Editing a nanobody against a bacterial rubredoxin-like domain-containing protein

The target, a bacterial rubredoxin-like domain-containing protein: MDNKFRCKVCGYNYGDYVWGEDGKTPSFEICPCCGTTFGHEDVTIEGIQKKRRDWISGGGKWFVEKERPSNWTMEKQLNEAGIEI

The starting nanobody, numbered sequentially along the chain: QVQLVESGGGLVQPGGSLRLSCAASGSISSLNAMGWYRQAPGKQRELVAHIISDGRTYYADSVKGRFTISRDNAKNTVYLQMNSLKPEDTAVYYCNERPIPVTVEERRNREKYQSWGQGTQVTVSS

The predicted pose of the binder on its target:
Amino acid sequence: MDNKFRCKVCGYNYGDYVWGEDGKTPSFEICPCCGTTFGHEDVTIEGIQKKRRDWISGGGKWFVEKERPSNWTMEKQLNEAGIEI
Amino acid sequence: QVQLVESGGGLVQPGGSLRLSCAASGSISSLNAMGWYRQAPGKQRELVAHIISDGRTYYADSVKGRFTISRDNAKNTVYLQMNSLKPEDTAVYYCNERPIPVTVEERRNREKYQSWGQGTQVTVSS
């Protein structure tokens, strides 16, 4: 099953479609975790991988810090999303 | 709420140009997206182009290289320059404005704050 609610870069569960129900219509909303704009940095696999590398190398910081859950870890989120690094 | 005033539509021949304008007023978020959708008779409304308040843009494949979106943040106005127009560009063009949510609460309320213009007809015909 496609996980159409997860940010393709960091695996954050956005809780709503990031690229529409059809998977082809970007929302242009912003992932509060990695700061990806859906439809910009995540259009190609290469773009996804570059944004992910930059986010990880910057320490996995949240774009909207107050949205970060108190027991959050980058490893747990990536594992839940099935993202290998 | 946000009110949108569209202008610039009309009848042009193939290969011609038009420039659409959309001025937004009201309670406008500093982080928003503005843009244009279009709908031809019997077809679904489709995204043509968007521009984010930080300047980033998106274009549908069918218009890349021919259309250019820009915005004046001080005036909350977006412009769509449409060049090399084709008969398949014939449609009603709708301006859209929406704040970009950054919190869960804003996400919950996004539909409430989206605004649409009344539409302007663009007809490309010999």

All structures and outcomes here were computed, and none was measured experimentally.

The first design made R110Y in CDR3, where Arg110 formed salt bridges with target Asp16 and Glu29. The prediction suggested a less potent binder than the starting template. Tyr110 only grazed Glu29, probably because a neutral ring could not replace a positive charge beside those acids. Arginine stayed.

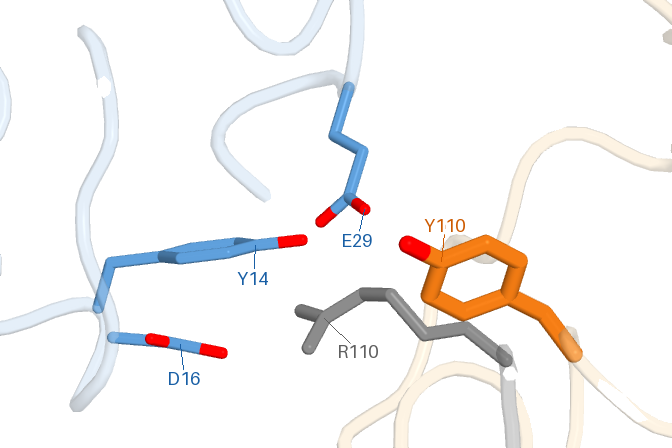
R110Y beside target Tyr14, Asp16 and Glu29, with the old side chain gray, the new one orange and target residues blue. The close-ups each come from a single predicted structure, whose polar contacts are dashed; the text follows the consensus of the predictions, so the two can differ.

Next came R56F+I100N+P101I+V104R. In CDR2, Arg56 touched target Thr37, His40 and Glu41, while in CDR3, Ile100, Pro101 and Val104 met target Ile30, Glu29 and Glu67, respectively. Predicted affinity was higher, and this became the template. Phe56 lay against His40, Asn100 kept Ile30, Ile101 made a backbone-to-backbone hydrogen bond with Ile30, and Arg104 added a salt bridge to Glu67. Replacing proline frees a backbone NH, which may have helped, though no edit was isolated.

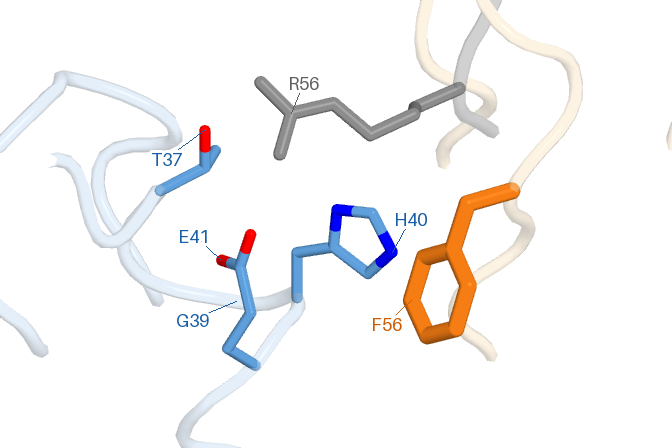
R56F with target Thr37, Gly39, His40 and Glu41.

In A33I+Y58A+E106Q, CDR1's Ala33 had touched target Phe28, and CDR2's Tyr58 target Trp19, Pro26, Phe28 and Val43. CDR3's Glu106 had no lasting partner. Modelling placed the design above the template, which it replaced. Ile33 only brushed Phe28 and Ala58 retained Pro26 and Phe28, while binder His50 gained a hydrogen bond to the Pro26 backbone. A smaller residue 58 perhaps let CDR2 settle closer.

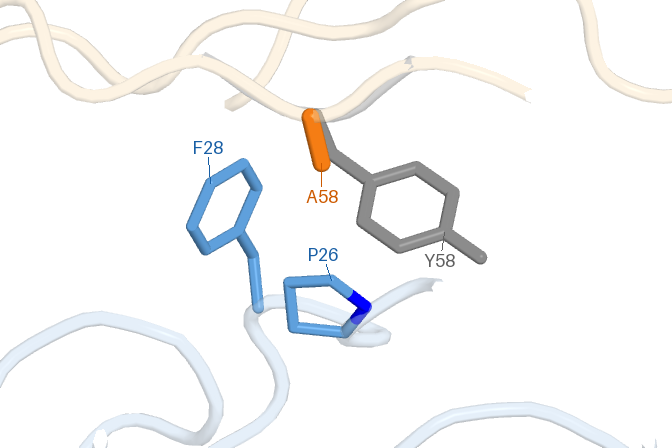
Y58A with target Pro26 and Phe28, the old binder laid onto the new pose.

I33A+A58Y+I101P restored starting residues where Ile33 and Ala58 met target Phe28 and Ile101 held target Glu29 and Ile30. The modelled complex was weaker, so the template stood. The binder shifted, Tyr58 touched only Phe28, and the hydrogen bonds to target Pro26 and Ile30 disappeared, plausibly explaining the loss.

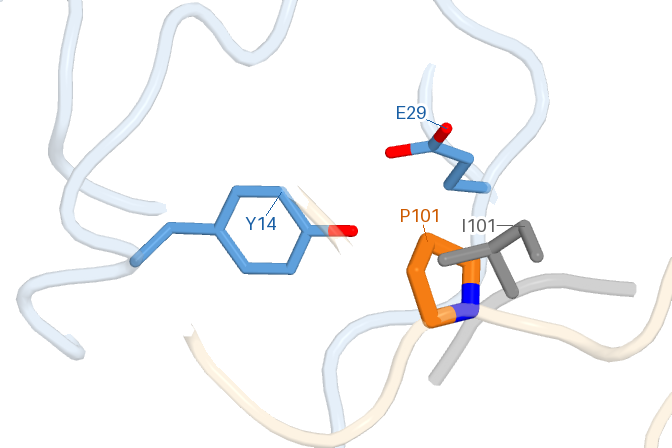
I101P with target Tyr14 and Glu29.

R107S changed a CDR3 arginine that hydrogen-bonded to target Tyr12 and the Tyr14 backbone. It was predicted to reduce affinity sharply and was dropped. Ser107 still touched Tyr14 but made neither bond, suggesting that this site needed arginine's reach and hydrogen-bond donors.

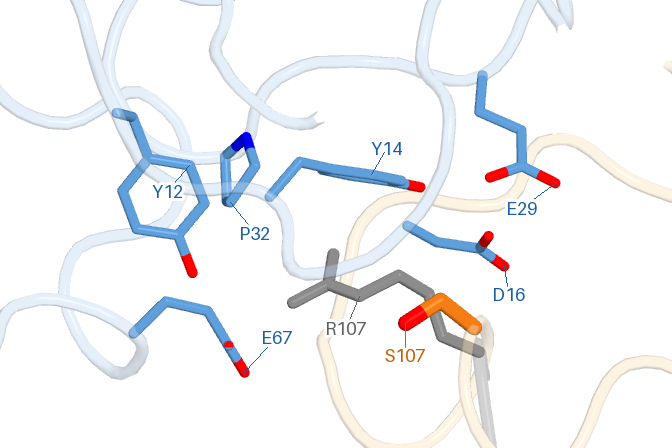
R107S with target residues including Tyr12, Tyr14 and Glu67.

I33A+F56Y altered Ile33, lightly touching target Phe28, and Phe56, lying against target Phe28 and His40. Afterwards the binder was expected to hold far more loosely than the template. Neither new residue held Phe28, although Tyr56 kept His40, and binder His50 lost its bond to target Pro26. Either edit could have unsettled the hydrophobic cluster around Phe28.

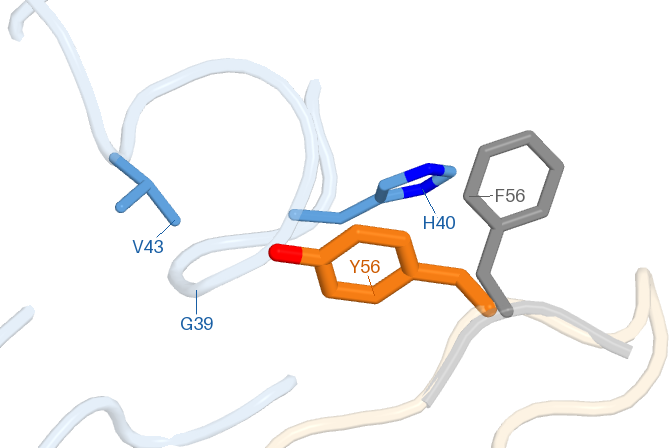
F56Y with target Gly39, His40 and Val43, the old binder laid onto the new pose.

D54T+I101L replaced CDR2's Asp54, which grazed target His40, and Ile101, the partner of target Glu29 and Ile30. The prediction was a much less potent binder than the template. Thr54 had no stable contact, and Leu101 merely skimmed target Tyr14 and Ile30, without the backbone bond. Isoleucine's branching next to the backbone may have supported a loop shape that leucine did not.

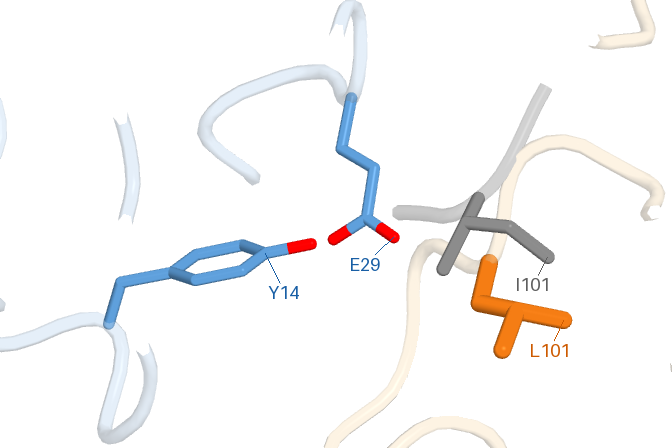
I101L with target Tyr14 and Glu29.

F56V+A58Q changed Phe56 and Ala58, which shared target Phe28 and touched target His40 and Pro26, respectively. Computed affinity was lower than the template's. The new residues kept those partners, but binder His50 lost target Pro26 and Ser27. Glutamine may have crowded the site, or valine may have covered it less fully.

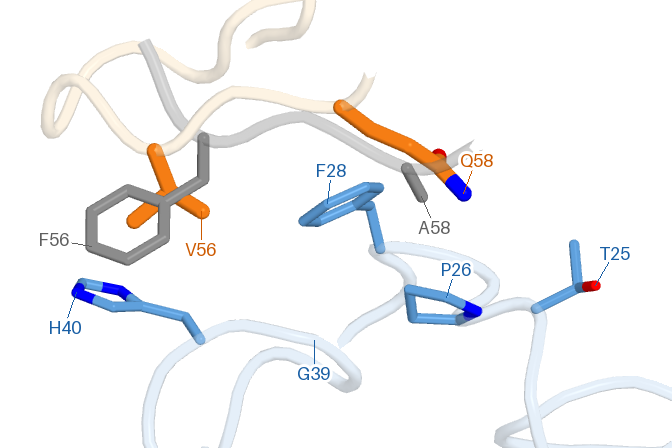
F56V+A58Q with target residues including Pro26, Phe28 and His40.

R98W replaced a CDR3 arginine hydrogen-bonded to the backbone of target Ser27. Predicted binding fell far below the template's. Trp98 bonded to target Glu29 instead. A rigid, neutral ring was probably a poor substitute for a flexible cation beside backbone carbonyls and an acid.

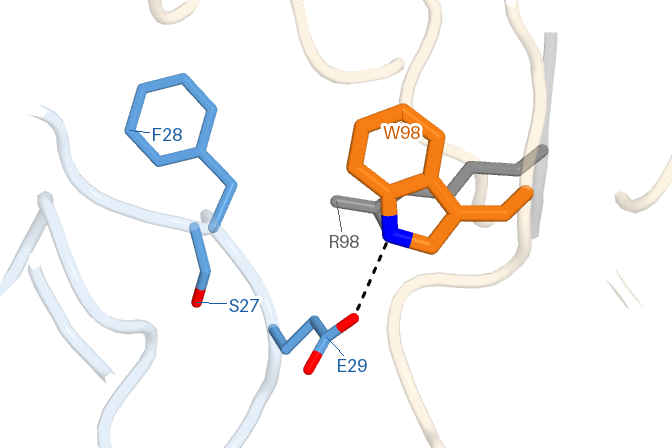
R98W with target Ser27, Phe28 and Glu29.

In I33L+I52Y+D54E+A58E, Ile33, Ile52 and Ala58 had bordered target Phe28, and Asp54 had grazed target His40. The modelled complex was weaker than the template's. Tyr52 reached both Phe28 and His40, but Leu33 and Glu54 found no lasting partner, and Glu58 and binder His50 lost target Pro26. Extra bulk or negative charge against an acidic target could have been responsible.

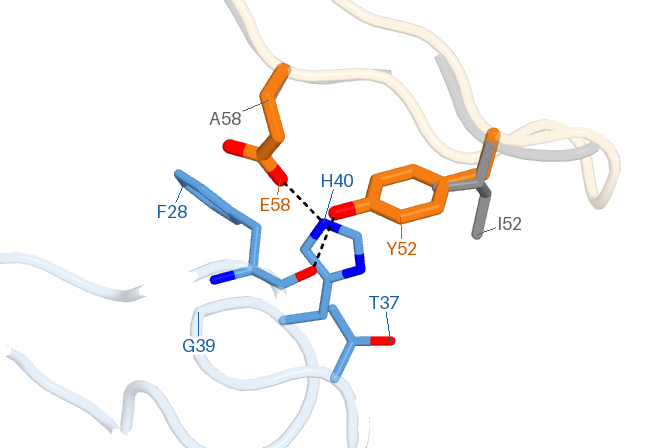
I52Y+A58E with target Phe28, Thr37, Gly39 and His40, the old binder laid onto the new pose.

N100I+R104Y changed Asn100, resting on target Ile30, and Arg104, which bonded to target Tyr12 and lay against target Glu67. The pair was predicted to reduce affinity and was discarded. Ile100 kept Ile30, while Tyr104 retained only its backbone hydrogen bond to Glu67. Losing positive charge near that acid was a plausible cost.

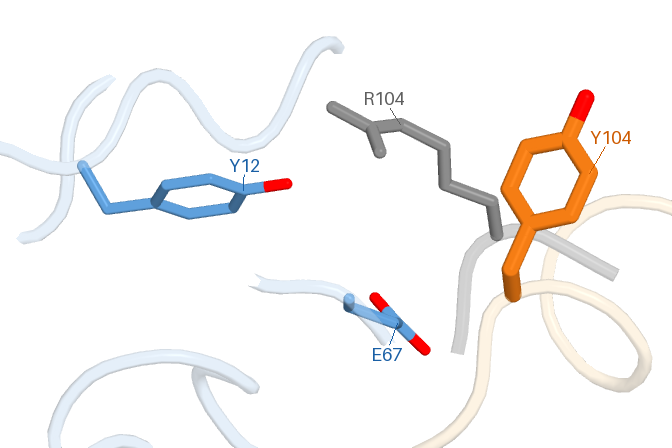
R104Y with target Tyr12 and Glu67.

P99L+R104K edited the same arginine along with CDR3's Pro99, which had no stable target contact. The binder was expected to bind more tightly and became the template. Leu99 also lacked a partner, and Lys104 kept only its backbone bond to target Glu67, but binder Arg98 gained a bond to the backbone of target Phe28. Removing proline may have relaxed the loop while lysine preserved the charge.

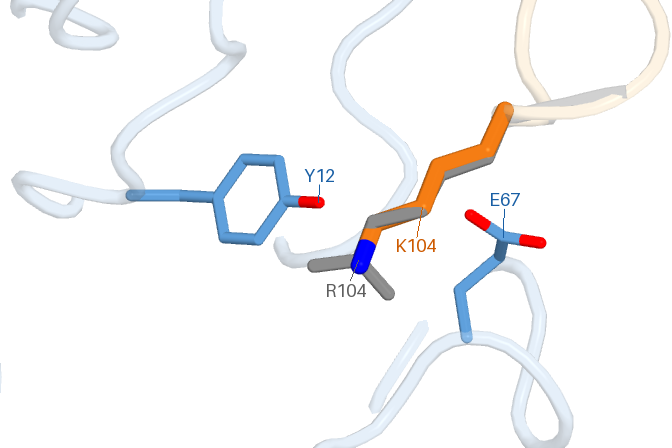
R104K with target Tyr12 and Glu67.

Y59N+I101M changed CDR2's Tyr59, which brushed target Thr25, and Ile101, against target Glu29 and Ile30. Modelling suggested a less potent binder than the new template. Asn59 still brushed Thr25, and Met101 reached target Ile30, Phe63 and Val64. However, the backbone bond to Ile30 moved to binder Asn100, and binder Val102 lost target Ile30 and Pro32, as though the loop had slipped.

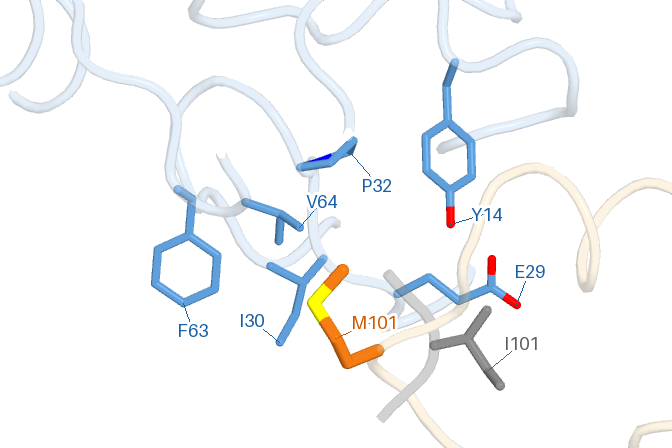
I101M with target residues including Glu29, Ile30, Phe63 and Val64.

F56H+I101H+V102F+R107L replaced the residues covering target Phe28 and His40 (Phe56), Glu29 and Ile30 (Ile101), Ile30, Pro32 and Phe63 (Val102), and Tyr14 (Arg107). Predicted affinity was far below the template's. Much packing survived and His101 made new hydrogen bonds, but its backbone no longer paired with Ile30, Leu107 made no bond to Tyr14, and binder Arg110 lost its Glu29 salt bridge. Those losses probably outweighed the gains.

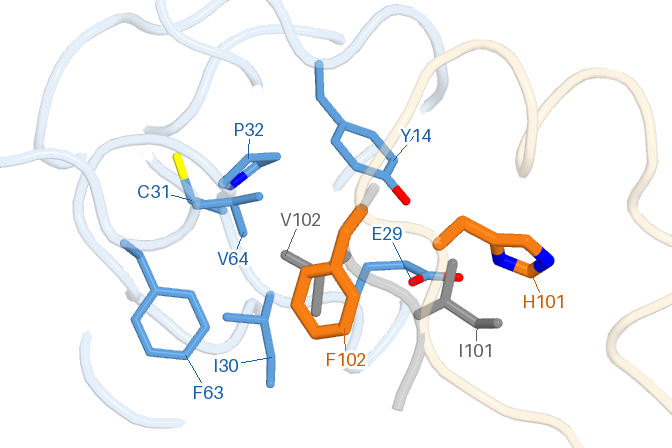
I101H+V102F with target residues including Tyr14, Glu29, Ile30 and Phe63.

F56R+N100I+I101P returned starting residues to the sites touching target Phe28 and His40 (Phe56), Ile30 (Asn100), and Glu29 and Ile30 (Ile101). The computation placed it far below the template. Arg56 bonded to His40 but left Phe28, Ile100 kept Ile30, and Pro101 lacked the backbone bond. Both loops may have lost grip.

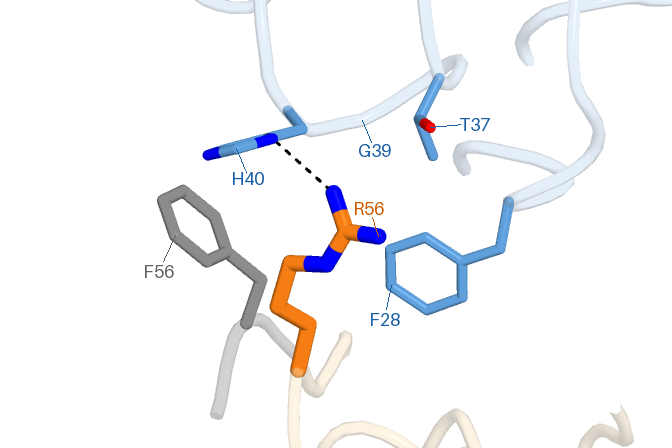
F56R with target Phe28, Thr37, Gly39 and His40.

N100I+I101P+K104V combined the same edits beside target Glu29 and Ile30 with one at Lys104, whose backbone bonded to target Glu67. The modelled complex was much weaker than the template's. Val104 merely rested against Glu67, and the backbone bond to Ile30 vanished again. With binder Phe56 retained, this suggested that the CDR3 segment mattered in its own right.

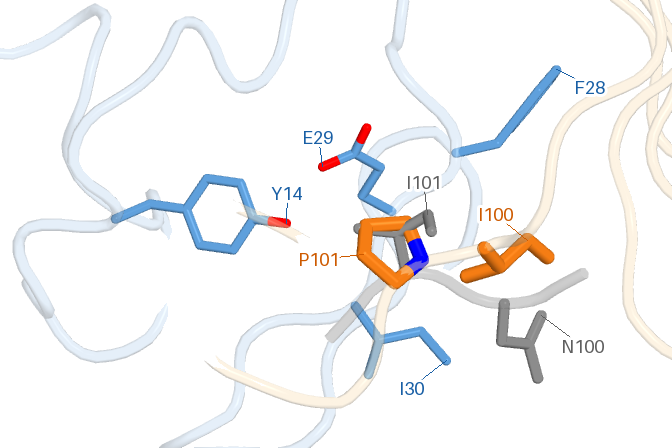
N100I+I101P with target Tyr14, Phe28, Glu29 and Ile30.

L31D replaced a CDR1 leucine with no persistent target contact. It was predicted to enhance affinity over the template and was kept. Asp31 had no persistent partner either, so the contacts did not explain the gain.

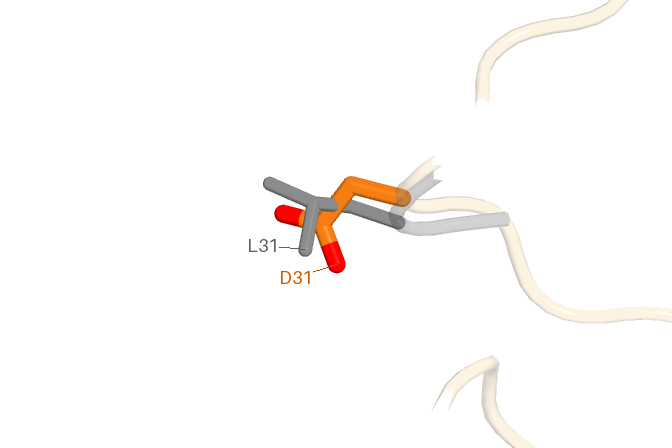
L31D, with no target residue close enough to draw.

That design was the best overall, with predicted binding far better than the start's and a confidently modelled interface. It carried L31D+A33I+R56F+Y58A+P99L+I100N+P101I+V104K+E106Q.

Its sequence: QVQLVESGGGLVQPGGSLRLSCAASGSISSDNIMGWYRQAPGKQRELVAHIISDGFTAYADSVKGRFTISRDNAKNTVYLQMNSLKPEDTAVYYCNERLNIVTKEQRRNREKYQSWGQGTQVTVSS

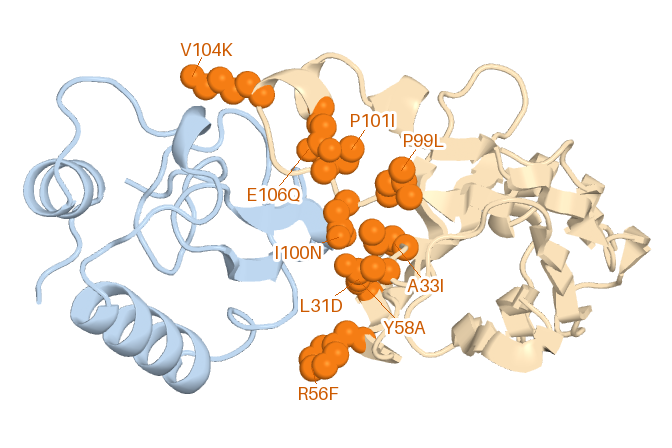
The final complex, with the target pale blue, the binder pale orange and side chains differing from the start as orange spheres.

Overall, the predictions favored surrounding target Phe28 with binder Ile33, His50, Ile52, Phe56 and a small Ala58, with His50 bonded to the backbone of target Pro26. In CDR3 they favored Ile101 pairing with the backbone of target Ile30, and Val102 against target Ile30, Pro32 and Phe63. They also favored long, positive side chains: Arg98 for the backbone of target Ser27 and Phe28, Arg107 for target Tyr14 and Glu67, Arg110 for target Asp16 and Glu29, and lysine or arginine at 104 near Glu67. Binder Asp31 helped for unexplained reasons.

The clearest things to avoid were the replacements tried at binder Arg98, Arg107 and Arg110, each of which lowered predicted affinity alone. Less certainly, since these came in combinations, the predictions disfavored larger residues at 58, neutral ones at 104, and substitutes for Phe56 or Ile101, even ones as similar as tyrosine and leucine.